User: An asparagine, the first of an adjacent pair near the end of a helix, sits in the middle of this site. The target is an HTH cro/C1-type domain-containing protein from the Terrabacteria group.

Its sequence: MSKVYLKKLGKNIRNARINNGLSQEKLAELIGKTRNYVGMVERAELNVSVKSLFDFAKVLNVEPKEFFEF

The starting antibody Fv: VH: EVQLVESGGGLVQPGGSLRLSCAASGFDINYYGMHWVRQAPGKGLEWVASINPYLGLTYYADSVKGRFTISADTSKNTAYLQMNSLRAEDTAVYYCARRSGSIKYPGYFEYWGQGTLVTVSS VL: DIQMTQSPSSLSASVGDRVTITCRASQSIDDYLAWYQQKPGKAPKLLIYSADKLQSGVPSRFSGSRSGTDFTLTISSLQPEDFATYYCQQLSVDGGLVVTFGQGTKVEIK

Computed backbone of the complex, before any changes:
Amino acid sequence: MSKVYLKKLGKNIRNARINNGLSQEKLAELIGKTRNYVGMVERAELNVSVKSLFDFAKVLNVEPKEFFEF
Amino acid sequence: EVQLVESGGGLVQPGGSLRLSCAASGFDINYYGMHWVRQAPGKGLEWVASINPYLGLTYYADSVKGRFTISADTSKNTAYLQMNSLRAEDTAVYYCARRSGSIKYPGYFEYWGQGTLVTVSS
Amino acid sequence: DIQMTQSPSSLSASVGDRVTITCRASQSIDDYLAWYQQKPGKAPKLLIYSADKLQSGVPSRFSGSRSGTDFTLTISSLQPEDFATYYCQQLSVDGGLVVTFGQGTKVEIK
């Protein structure tokens, strides 16, 4: 059930990354994670933590709430 | 009202240099992707360079890599294109463009300037 | 690198005709494709973003669609003011940011 929302959240993170001109590898570097971690978050293959969402929001120059605008 | 105004175009000899400016108003360029796109006379659009001022990241087309430098001065709300080692094939109208700020739909140029003509000729 | 193959390079049509312009990407670009109209001496104007989303202020006779890596711009009933050149554009980030435009399609009114 929550998988649908995790997929929408991952898509919004992916689109924010692309809007910033970043590869998955470059975003991972900026947040101190691996490329695989970023890929898994975007594909909803893991349950991303709220702390990580704040880290994404800071690097991607977005308010955290924007990730939840479906 | 969002506006982009290019300046600095002109006639220059091969091997010369020129700096283009893109003065922005109605938004803070620190928070938007800024791009240079050129169009040779009678030809199509060709992407040249991009900057993410917030992250300080720059990107270049292969045809200009090593010769052109994109930059931004956020205190002047202005993007620049420094063009060195100019060649005849660099002759074009140069547009500056702002990428959409949309998180949901990335990857398109919402606003464009009027263009500035660069002519590289002996 | 992603290549955008735009066709046709030019076409002539009458007012009222249905016009179709196609771009094919050499690999998947998801829906990150835009269409622009450019009239002589003017900057490009955004028509369609995200493959099929109509930009505000653009007439509803313009539409975009996607089938896999094939993208289509359609003008349902061509008007005299639609005489222009049309470009598709993609943005990709996989090896660093790259922007690619199609070669353009010049639409001439008969």
């Amino acid at each position: 059930m929550s998988k649908v929302y995790l997929k929408k959240l991952g898509k919004n993170i992916r689109n924010a990354r692309i809007n910033n001109g970043l590869s998955q590898e470059k975003l991972a570097e900026l947040i101190g994670k691996t490329r695989n971690y970023v890929g898994m978050v975007e594909r909803a293959e893991l349950n991303v933590s709220v702390k990580s969402l704040f880290d994404f929001a800071k690097v991607l120059n977005v308010e955290p709430k924007e990730f939840f605008e479906f | 009202e969002v506006q982009l105004v290019e300046s600095g175009g002109g006639l220059v000899q091969p091997g010369g240099s020129l700096r283009l400016s893109c003065a922005a108003s109605g938004f803070d360029i620190n928070y938007y992707g800024m791009h240079w796109v050129r169009q040779a006379p009678g030809k199509g659009l060709e992407w040249v360079a991009s900057i993410n001022p917030y992250l300080g990241l720059t990107y270049y087309a292969d045809s200009v890599k090593g010769r052109f430098t994109i930059s931004a001065d956020t205190s002047k709300n202005t993007a620049y294109l420094q063009m060195n080692s100019l060649r005849a094939e660099d002759t074009a109208v140069y547009y500056c463009a702002r990428r959409s700020g949309s998180i949901k739909y990335p990857g398109y140029f919402e606003y464009w300037g009027q263009g500035t003509l660069v002519t590289v000729s002996s | 690198d992603i290549q955008m193959t735009q066709s046709p390079s030019s076409l002539s049509a009458s007012v009222g005709d249905r016009v179709t312009i196609t771009c094919r990407a050499s690999q998947s670009i998801d829906d990150y494709l835009a269409w622009y109209q450019q009239k002589p001496g003017k900057a490009p104007k955004l028509l369609i973003y995200s493959a099929d989303k109509l930009q505000s202020g653009v007439p509803s006779r313009f539409s975009g669609s996607r089938s896999g890596t094939d993208f289509t711009l359609t003008i349902s009933s061509l008007q005299p003011e639609d005489f222009a050149t049309y470009y598709c554009q993609q943005l990709s980030v996989d090896g660093g940011l790259v922007v690619t435009f199609g070669q353009g399609t010049k639409v001439e009114i008969k």

How does the antibody sit there?

Expert: Every structure and binding effect here is inferred by computation, not observed. Numbering runs sequentially along each chain; antibody residues are marked heavy or light, and unmarked residues are the target's. That asparagine is N19. Heavy CDR-H3 lies along its helix, CDR-H2 reaches the following turn and the region around N61, and the light chain meets K11, R14, I18 and the turn. Each step is compared with the parent, the best design so far.

User: What does heavy I103->E do? This CDR-H3 isoleucine rests against A16, E66 and F67.

Expert: It underperforms in silico. The glutamate gives up that packing and brings its negative charge close to E66, so repulsion is a likely cause.

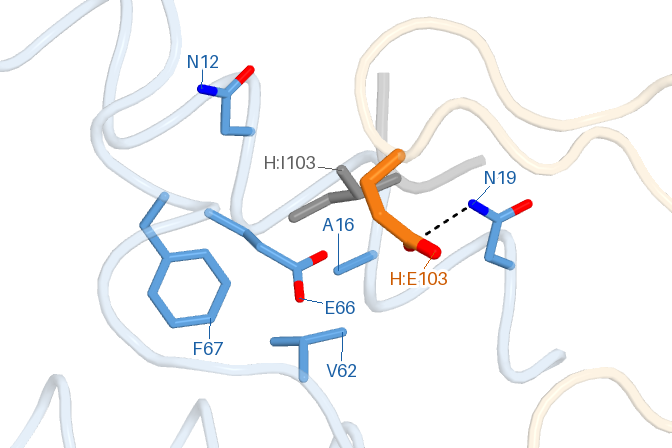
Heavy I103->E near A16, E66 and F67, with the old side chain gray, the new one orange and target residues blue. The close-ups each come from a single predicted structure, whose polar contacts are dashed; the text goes by what most predictions agree on, which may be fewer bonds.

User: And light D94->N, in CDR-L3, where the aspartate only grazes S23?

Expert: Predicted binding is essentially unchanged, so the parent stays. The asparagine finds no lasting partner, suggesting this peripheral charge contributes little.

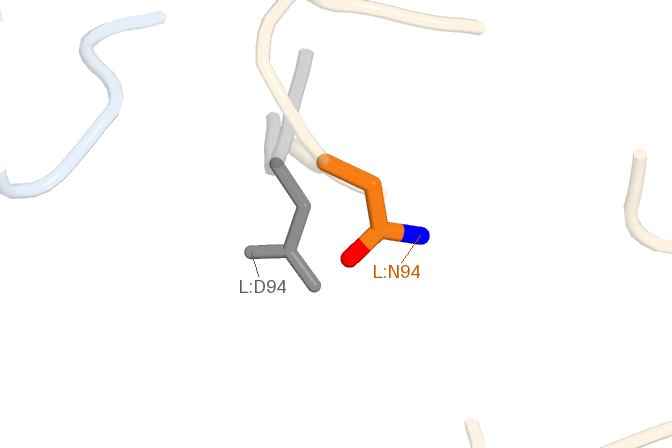
Light D94->N, with no target residue close enough to draw.

User: Next is heavy Y54->T + R99->H + K104->M. Heavy Y54 hydrogen-bonds to the K58 backbone and leans on N61, heavy R99 bonds to the N19 backbone, and heavy K104's backbone bonds to N15.

Expert: The combination is predicted to be deleterious. The histidine still bonds to N19 and the methionine keeps the backbone bond, but the short threonine scarcely reaches N61 and loses K58. That loss is a plausible cause, though it is not isolated.

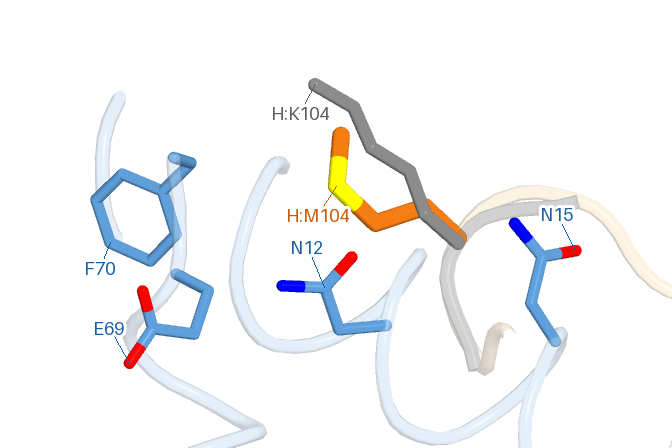
Heavy K104->M near N12 and N15.

User: How about heavy S100->G + S102->N + P106->E? Both CDR-H3 serines brush N19, while the proline lies against N15, I18 and N19.

Expert: Predicted binding is reduced. The glycine loses touch and the asparagine makes only glancing contacts. The glutamate bonds to N19 through its backbone, but the proline's packing and heavy K104's bond to N15 disappear. Replacing proline and adding glycine may loosen the loop.

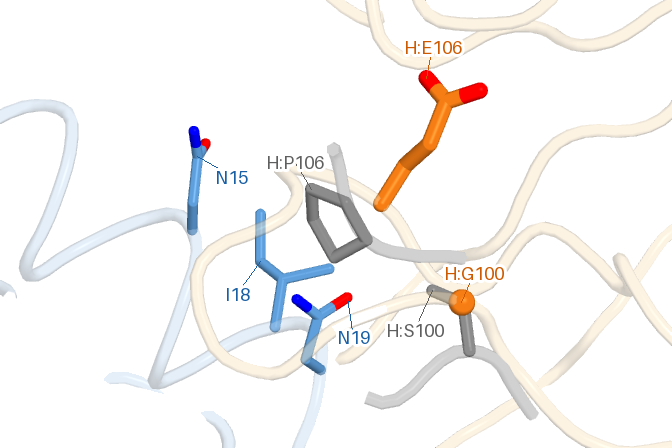
Heavy P106->E + S100->G beside N15, I18 and N19.

User: What of heavy Y54->T + heavy G101->H + light D31->E? The tyrosine holds K58 and N61, the glycine skims N19, and the CDR-L1 aspartate has no stable contact.

Expert: This set underperforms in silico. The glutamate gains a salt bridge to K11 and the histidine remains marginal, while the threonine again loses the K58 bond. Its presence in both unfavorable sets suggests, without proving, that heavy position 54 needs reach.

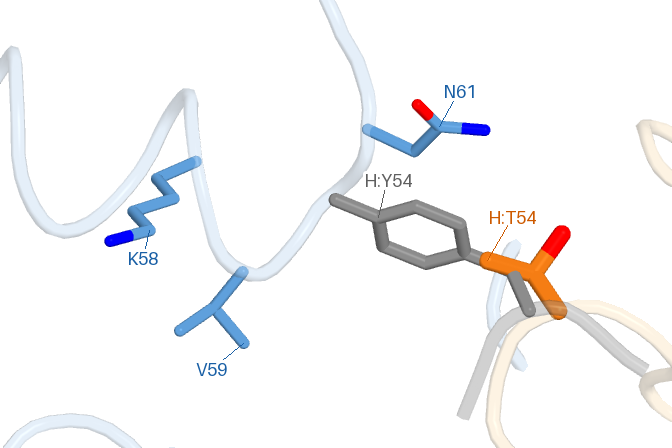
Heavy Y54->T beside K58, V59 and N61.

User: Consider heavy L55->Y + heavy L57->N + light D30->E. In CDR-H2, the first leucine contacts L22 and L30 and the second K26; the aspartate forms a salt bridge with K11.

Expert: Predicted binding is greatly reduced, despite new contacts. The tyrosine adds N20 and a bond to the V59 backbone, the asparagine bonds to the G21 backbone, and the glutamate pairs with K11 and R14. However, heavy Y31 leaves N61, heavy N52 loses a bond to N20, and heavy Y54 loses its K58 bond. The larger ring may displace its neighbors.

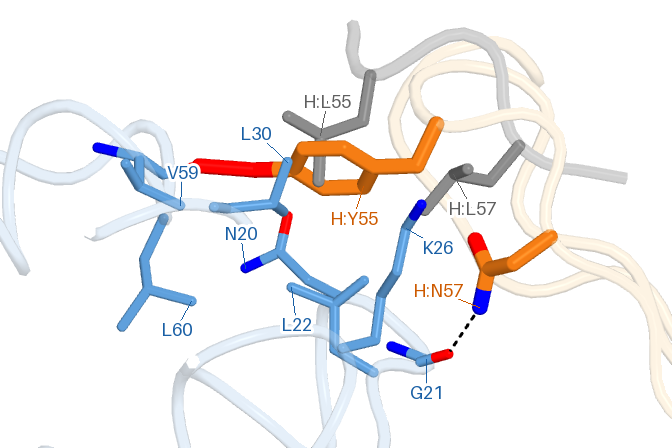
Heavy L55->Y + L57->N around N20, G21, L22 and L30.

User: What happens with heavy I103->Q, at the isoleucine facing A16, E66 and F67?

Expert: It is predicted to be neutral, and the parent is retained. Glutamine instead hydrogen-bonds to N19 and settles against V62. Since it resembles glutamate in size, charge looks like the reason glutamate fares poorly here.

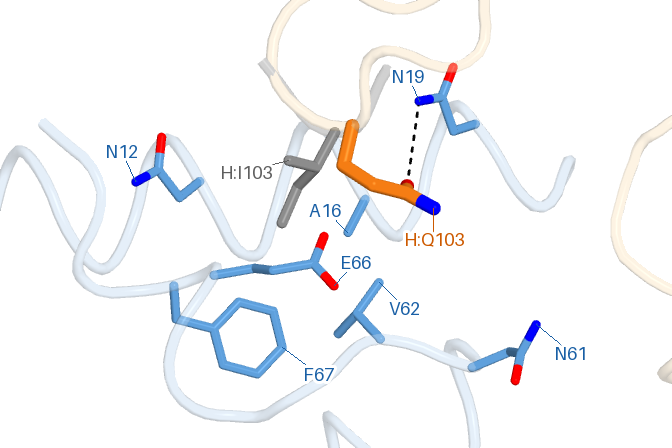
Heavy I103->Q among A16, N19, V62 and E66.

User: And heavy Y59->R? This CDR-H2 tyrosine hydrogen-bonds to the G21 backbone.

Expert: The mutation underperforms in silico. Arginine hardly touches G21, and packing slips elsewhere: heavy I103 from F67, heavy P106 from N19, light V93 from G21. The long, charged side chain may disturb how the antibody sits, despite some contacts gained.

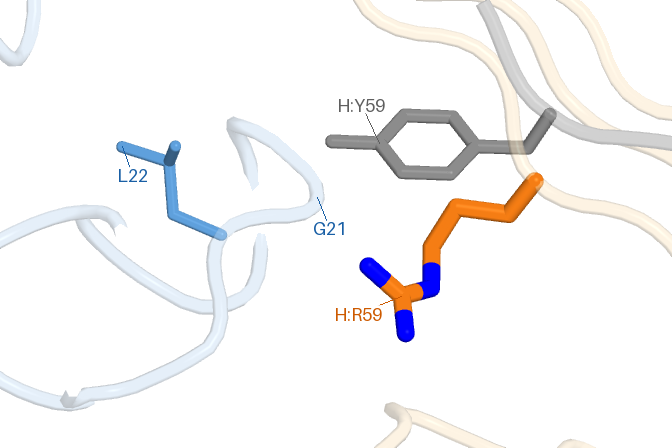
Heavy Y59->R near G21 and L22.

User: Does light D31->Y matter? The aspartate has no consistent partner on the target.

Expert: Predicted binding is about the same, so the parent stands. The tyrosine finds no partner either, probably remaining exposed to solvent.

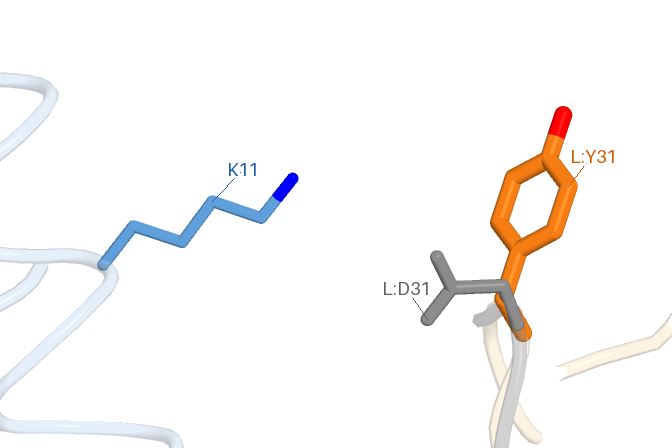
Light D31->Y near K11.

User: What about heavy I103->P, again replacing the contact with A16, E66 and F67?

Expert: This is predicted to be neutral and is not kept. Proline nestles against A16 and V62, with a backbone-to-backbone hydrogen bond to A16. Different uncharged residues seem able to find comparable footing here.

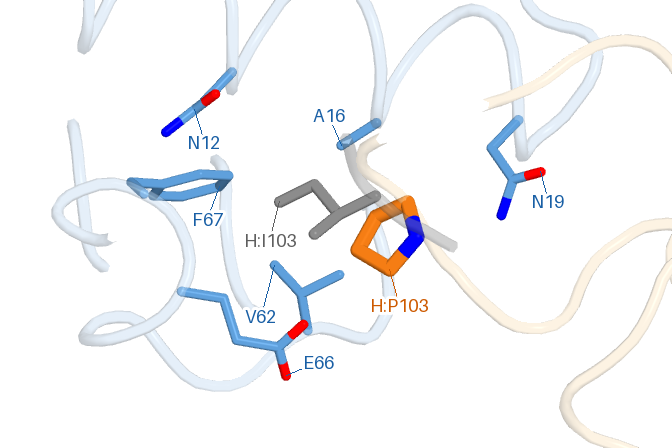
Heavy I103->P beside A16, V62 and F67.

User: Take heavy I103->R + light V93->Y + light D94->E. The isoleucine covers that same patch, the CDR-L3 valine sits against I18, G21, L22 and S23, and the aspartate grazes S23.

Expert: Together they underperform in silico by a wide margin. The arginine touches A16 and V62 and bonds to the N61 backbone, without pairing with E66. The tyrosine bonds to the I18 backbone but drops S23, and the glutamate makes no lasting contact. Added bulk may hinder a close fit, although the contacts do not clearly explain so large a decline.

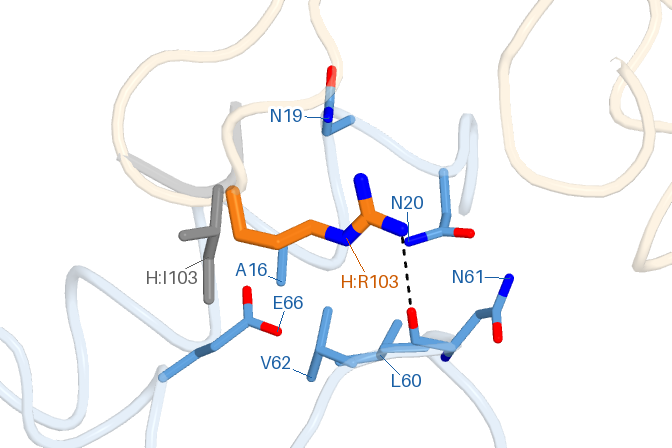
Heavy I103->R near A16, N61, V62 and E66.

User: How does heavy N30->Y + Y54->R + R99->L fare? The CDR-H1 asparagine has no steady contact, the tyrosine engages the K58 backbone and N61, and the arginine bonds to the N19 backbone.

Expert: Predicted binding is improved, and this becomes the parent. Heavy R54 keeps the N61 contact and hydrogen-bonds to N20 and the V59 backbone, while heavy N52 gives up a bond to N20. Heavy Y30 stays clear of the target, heavy L99 just brushes N19, and heavy I103 gains a backbone bond to N15. Arginine's reach and multiple donors plausibly suit these oxygen atoms, but credit belongs to the set.

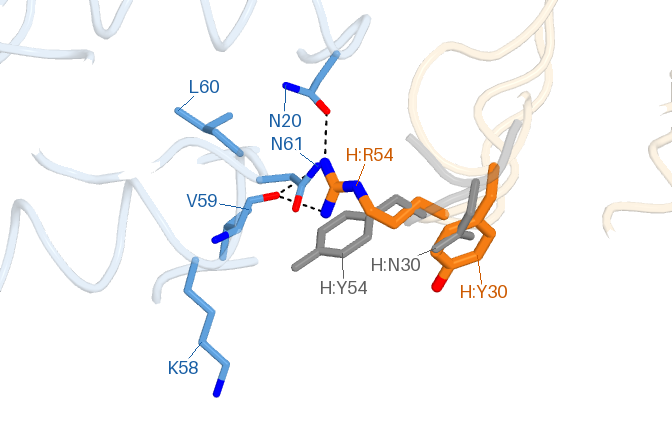
Heavy Y54->R + N30->Y near N20, V59 and N61.

User: In this parent, heavy L55 lies against N20 and L22. What does heavy L55->F do?

Expert: It is predicted to be deleterious. The ring extends to L30 and V59, but heavy R54 trades its N20 bond for the K58 backbone, and heavy I103 loses its bond to N15. As with tyrosine here, an aromatic ring seems to gain contact at its neighbors' expense.

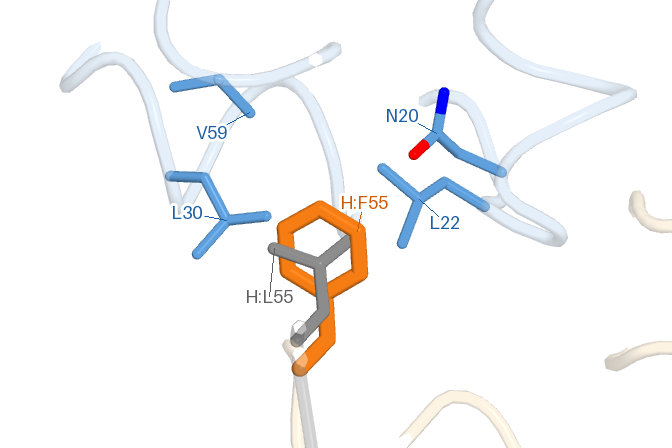
Heavy L55->F among N20, L22, L30 and V59.

User: And heavy Y108->A, a CDR-H3 tyrosine with no persistent target contact?

Expert: It outperforms the parent in silico and is carried forward. The alanine does not touch the target either. However, heavy L99 now packs against N19, heavy G107's backbone bonds to N19, and light V93 regains S23, while heavy K104's bond to N15 and heavy P106's contact with I18 go. Removing the ring probably lets the loop resettle around N19.

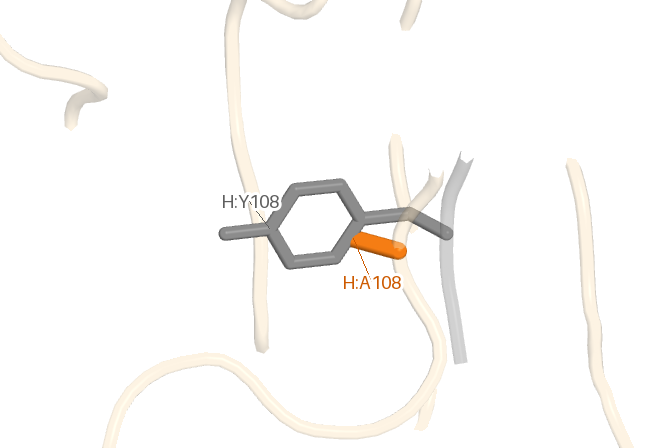
Heavy Y108->A, with no target residue near enough to show.

User: Light D30 now forms salt bridges with K11 and R14. What follows from light D30->G?

Expert: Predicted binding is roughly unchanged, and the parent remains. Glycine loses both partners, which suggests these bridges are worth little, as is common when water competes for surface charges.

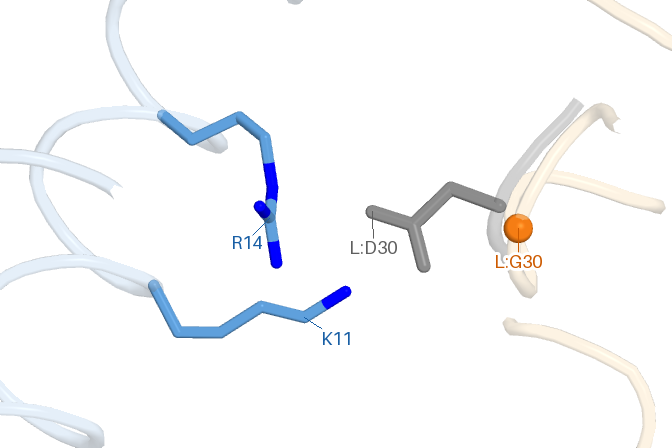
Light D30->G beside K11 and R14.

User: What about heavy Y31->F + R54->E + G101->K? The CDR-H1 tyrosine rests on N61, the arginine links N20, V59 and N61, and the glycine skims N19.

Expert: Predicted binding is reduced. Phenylalanine keeps N61 and lysine bonds to N20, but glutamate bonds only to N61, and heavy L55 shifts from N20 to L30. A carboxylate cannot donate a hydrogen bond to a backbone carbonyl, so losing V59 may contribute, though the mutations are not separated.

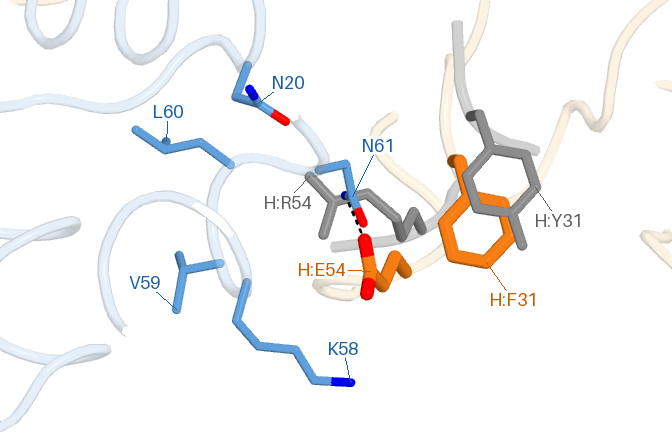
Heavy R54->E + Y31->F near N20, V59 and N61.

User: And heavy Y59->T, at the tyrosine bonded to the G21 backbone?

Expert: The change is predicted to be neutral, leaving the parent in place. Threonine makes no stable contact, so that bond appears dispensable. Arginine's cost in the earlier parent therefore more likely reflects what it introduces than what it removes.

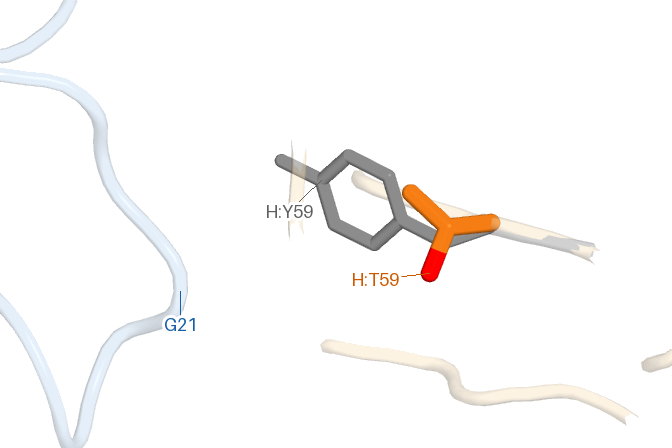
Heavy Y59->T near G21.

User: What does heavy Y30->N + R54->Y + L99->R do? The tyrosine is off the target, the arginine engages N20, V59 and N61, and the leucine sits against N19.

Expert: This reversion underperforms in silico. The asparagine grazes N61, the tyrosine returns to K58 and N61, the arginine rebonds to the N19 backbone, and heavy N52 recovers its N20 bond. The trio it undoes is thus favored with heavy A108 present too, perhaps through the arginine link between N20 and V59.

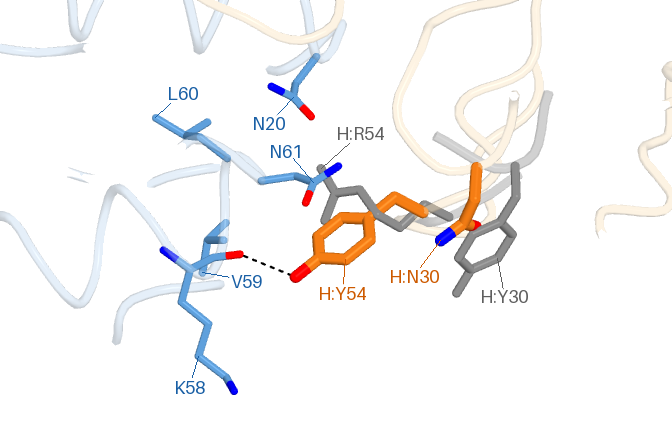
Heavy R54->Y + Y30->N beside N20, K58, V59 and N61.

User: Which design is best overall?

Expert: The one carrying heavy N30->Y + Y54->R + R99->L + Y108->A. Its predicted binding is greatly improved over the start, and its interface is modelled with confidence.

Its sequence: VH: EVQLVESGGGLVQPGGSLRLSCAASGFDIYYYGMHWVRQAPGKGLEWVASINPRLGLTYYADSVKGRFTISADTSKNTAYLQMNSLRAEDTAVYYCARLSGSIKYPGAFEYWGQGTLVTVSS VL: DIQMTQSPSSLSASVGDRVTITCRASQSIDDYLAWYQQKPGKAPKLLIYSADKLQSGVPSRFSGSRSGTDFTLTISSLQPEDFATYYCQQLSVDGGLVVTFGQGTKVEIK

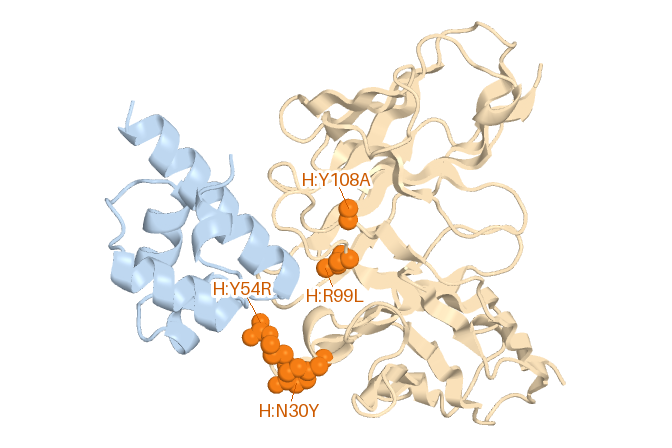
The final complex, with the target pale blue, the binder pale orange and side chains differing from the start as orange spheres.

User: So what does this target want from a binder?

Expert: The predictions favor a CDR-H3 that settles closely along N15 and N19, using backbone hydrogen bonds and packing from heavy L99 and P106, with a small residue at heavy 108. Heavy 103 suits an uncharged side chain near A16: isoleucine, glutamine or proline. At heavy 54 they favor a long hydrogen-bond donor spanning N20 and V59, although arginine's advantage appears only alongside heavy Y30 and L99. Heavy 55 suits leucine against L22, and the best design keeps light Y32 and a compact light V93 against I18.

Light positions 30, 31 and 94 look tolerant, and the heavy Y59 hydrogen bond looks optional. The predictions disfavor negative charge beside E66, aromatic rings at heavy 55 and arginine at heavy 59. Less certainly, they also disfavor short or acidic residues at heavy 54, replacing heavy P106, and enlarging heavy 103 and light 93 together.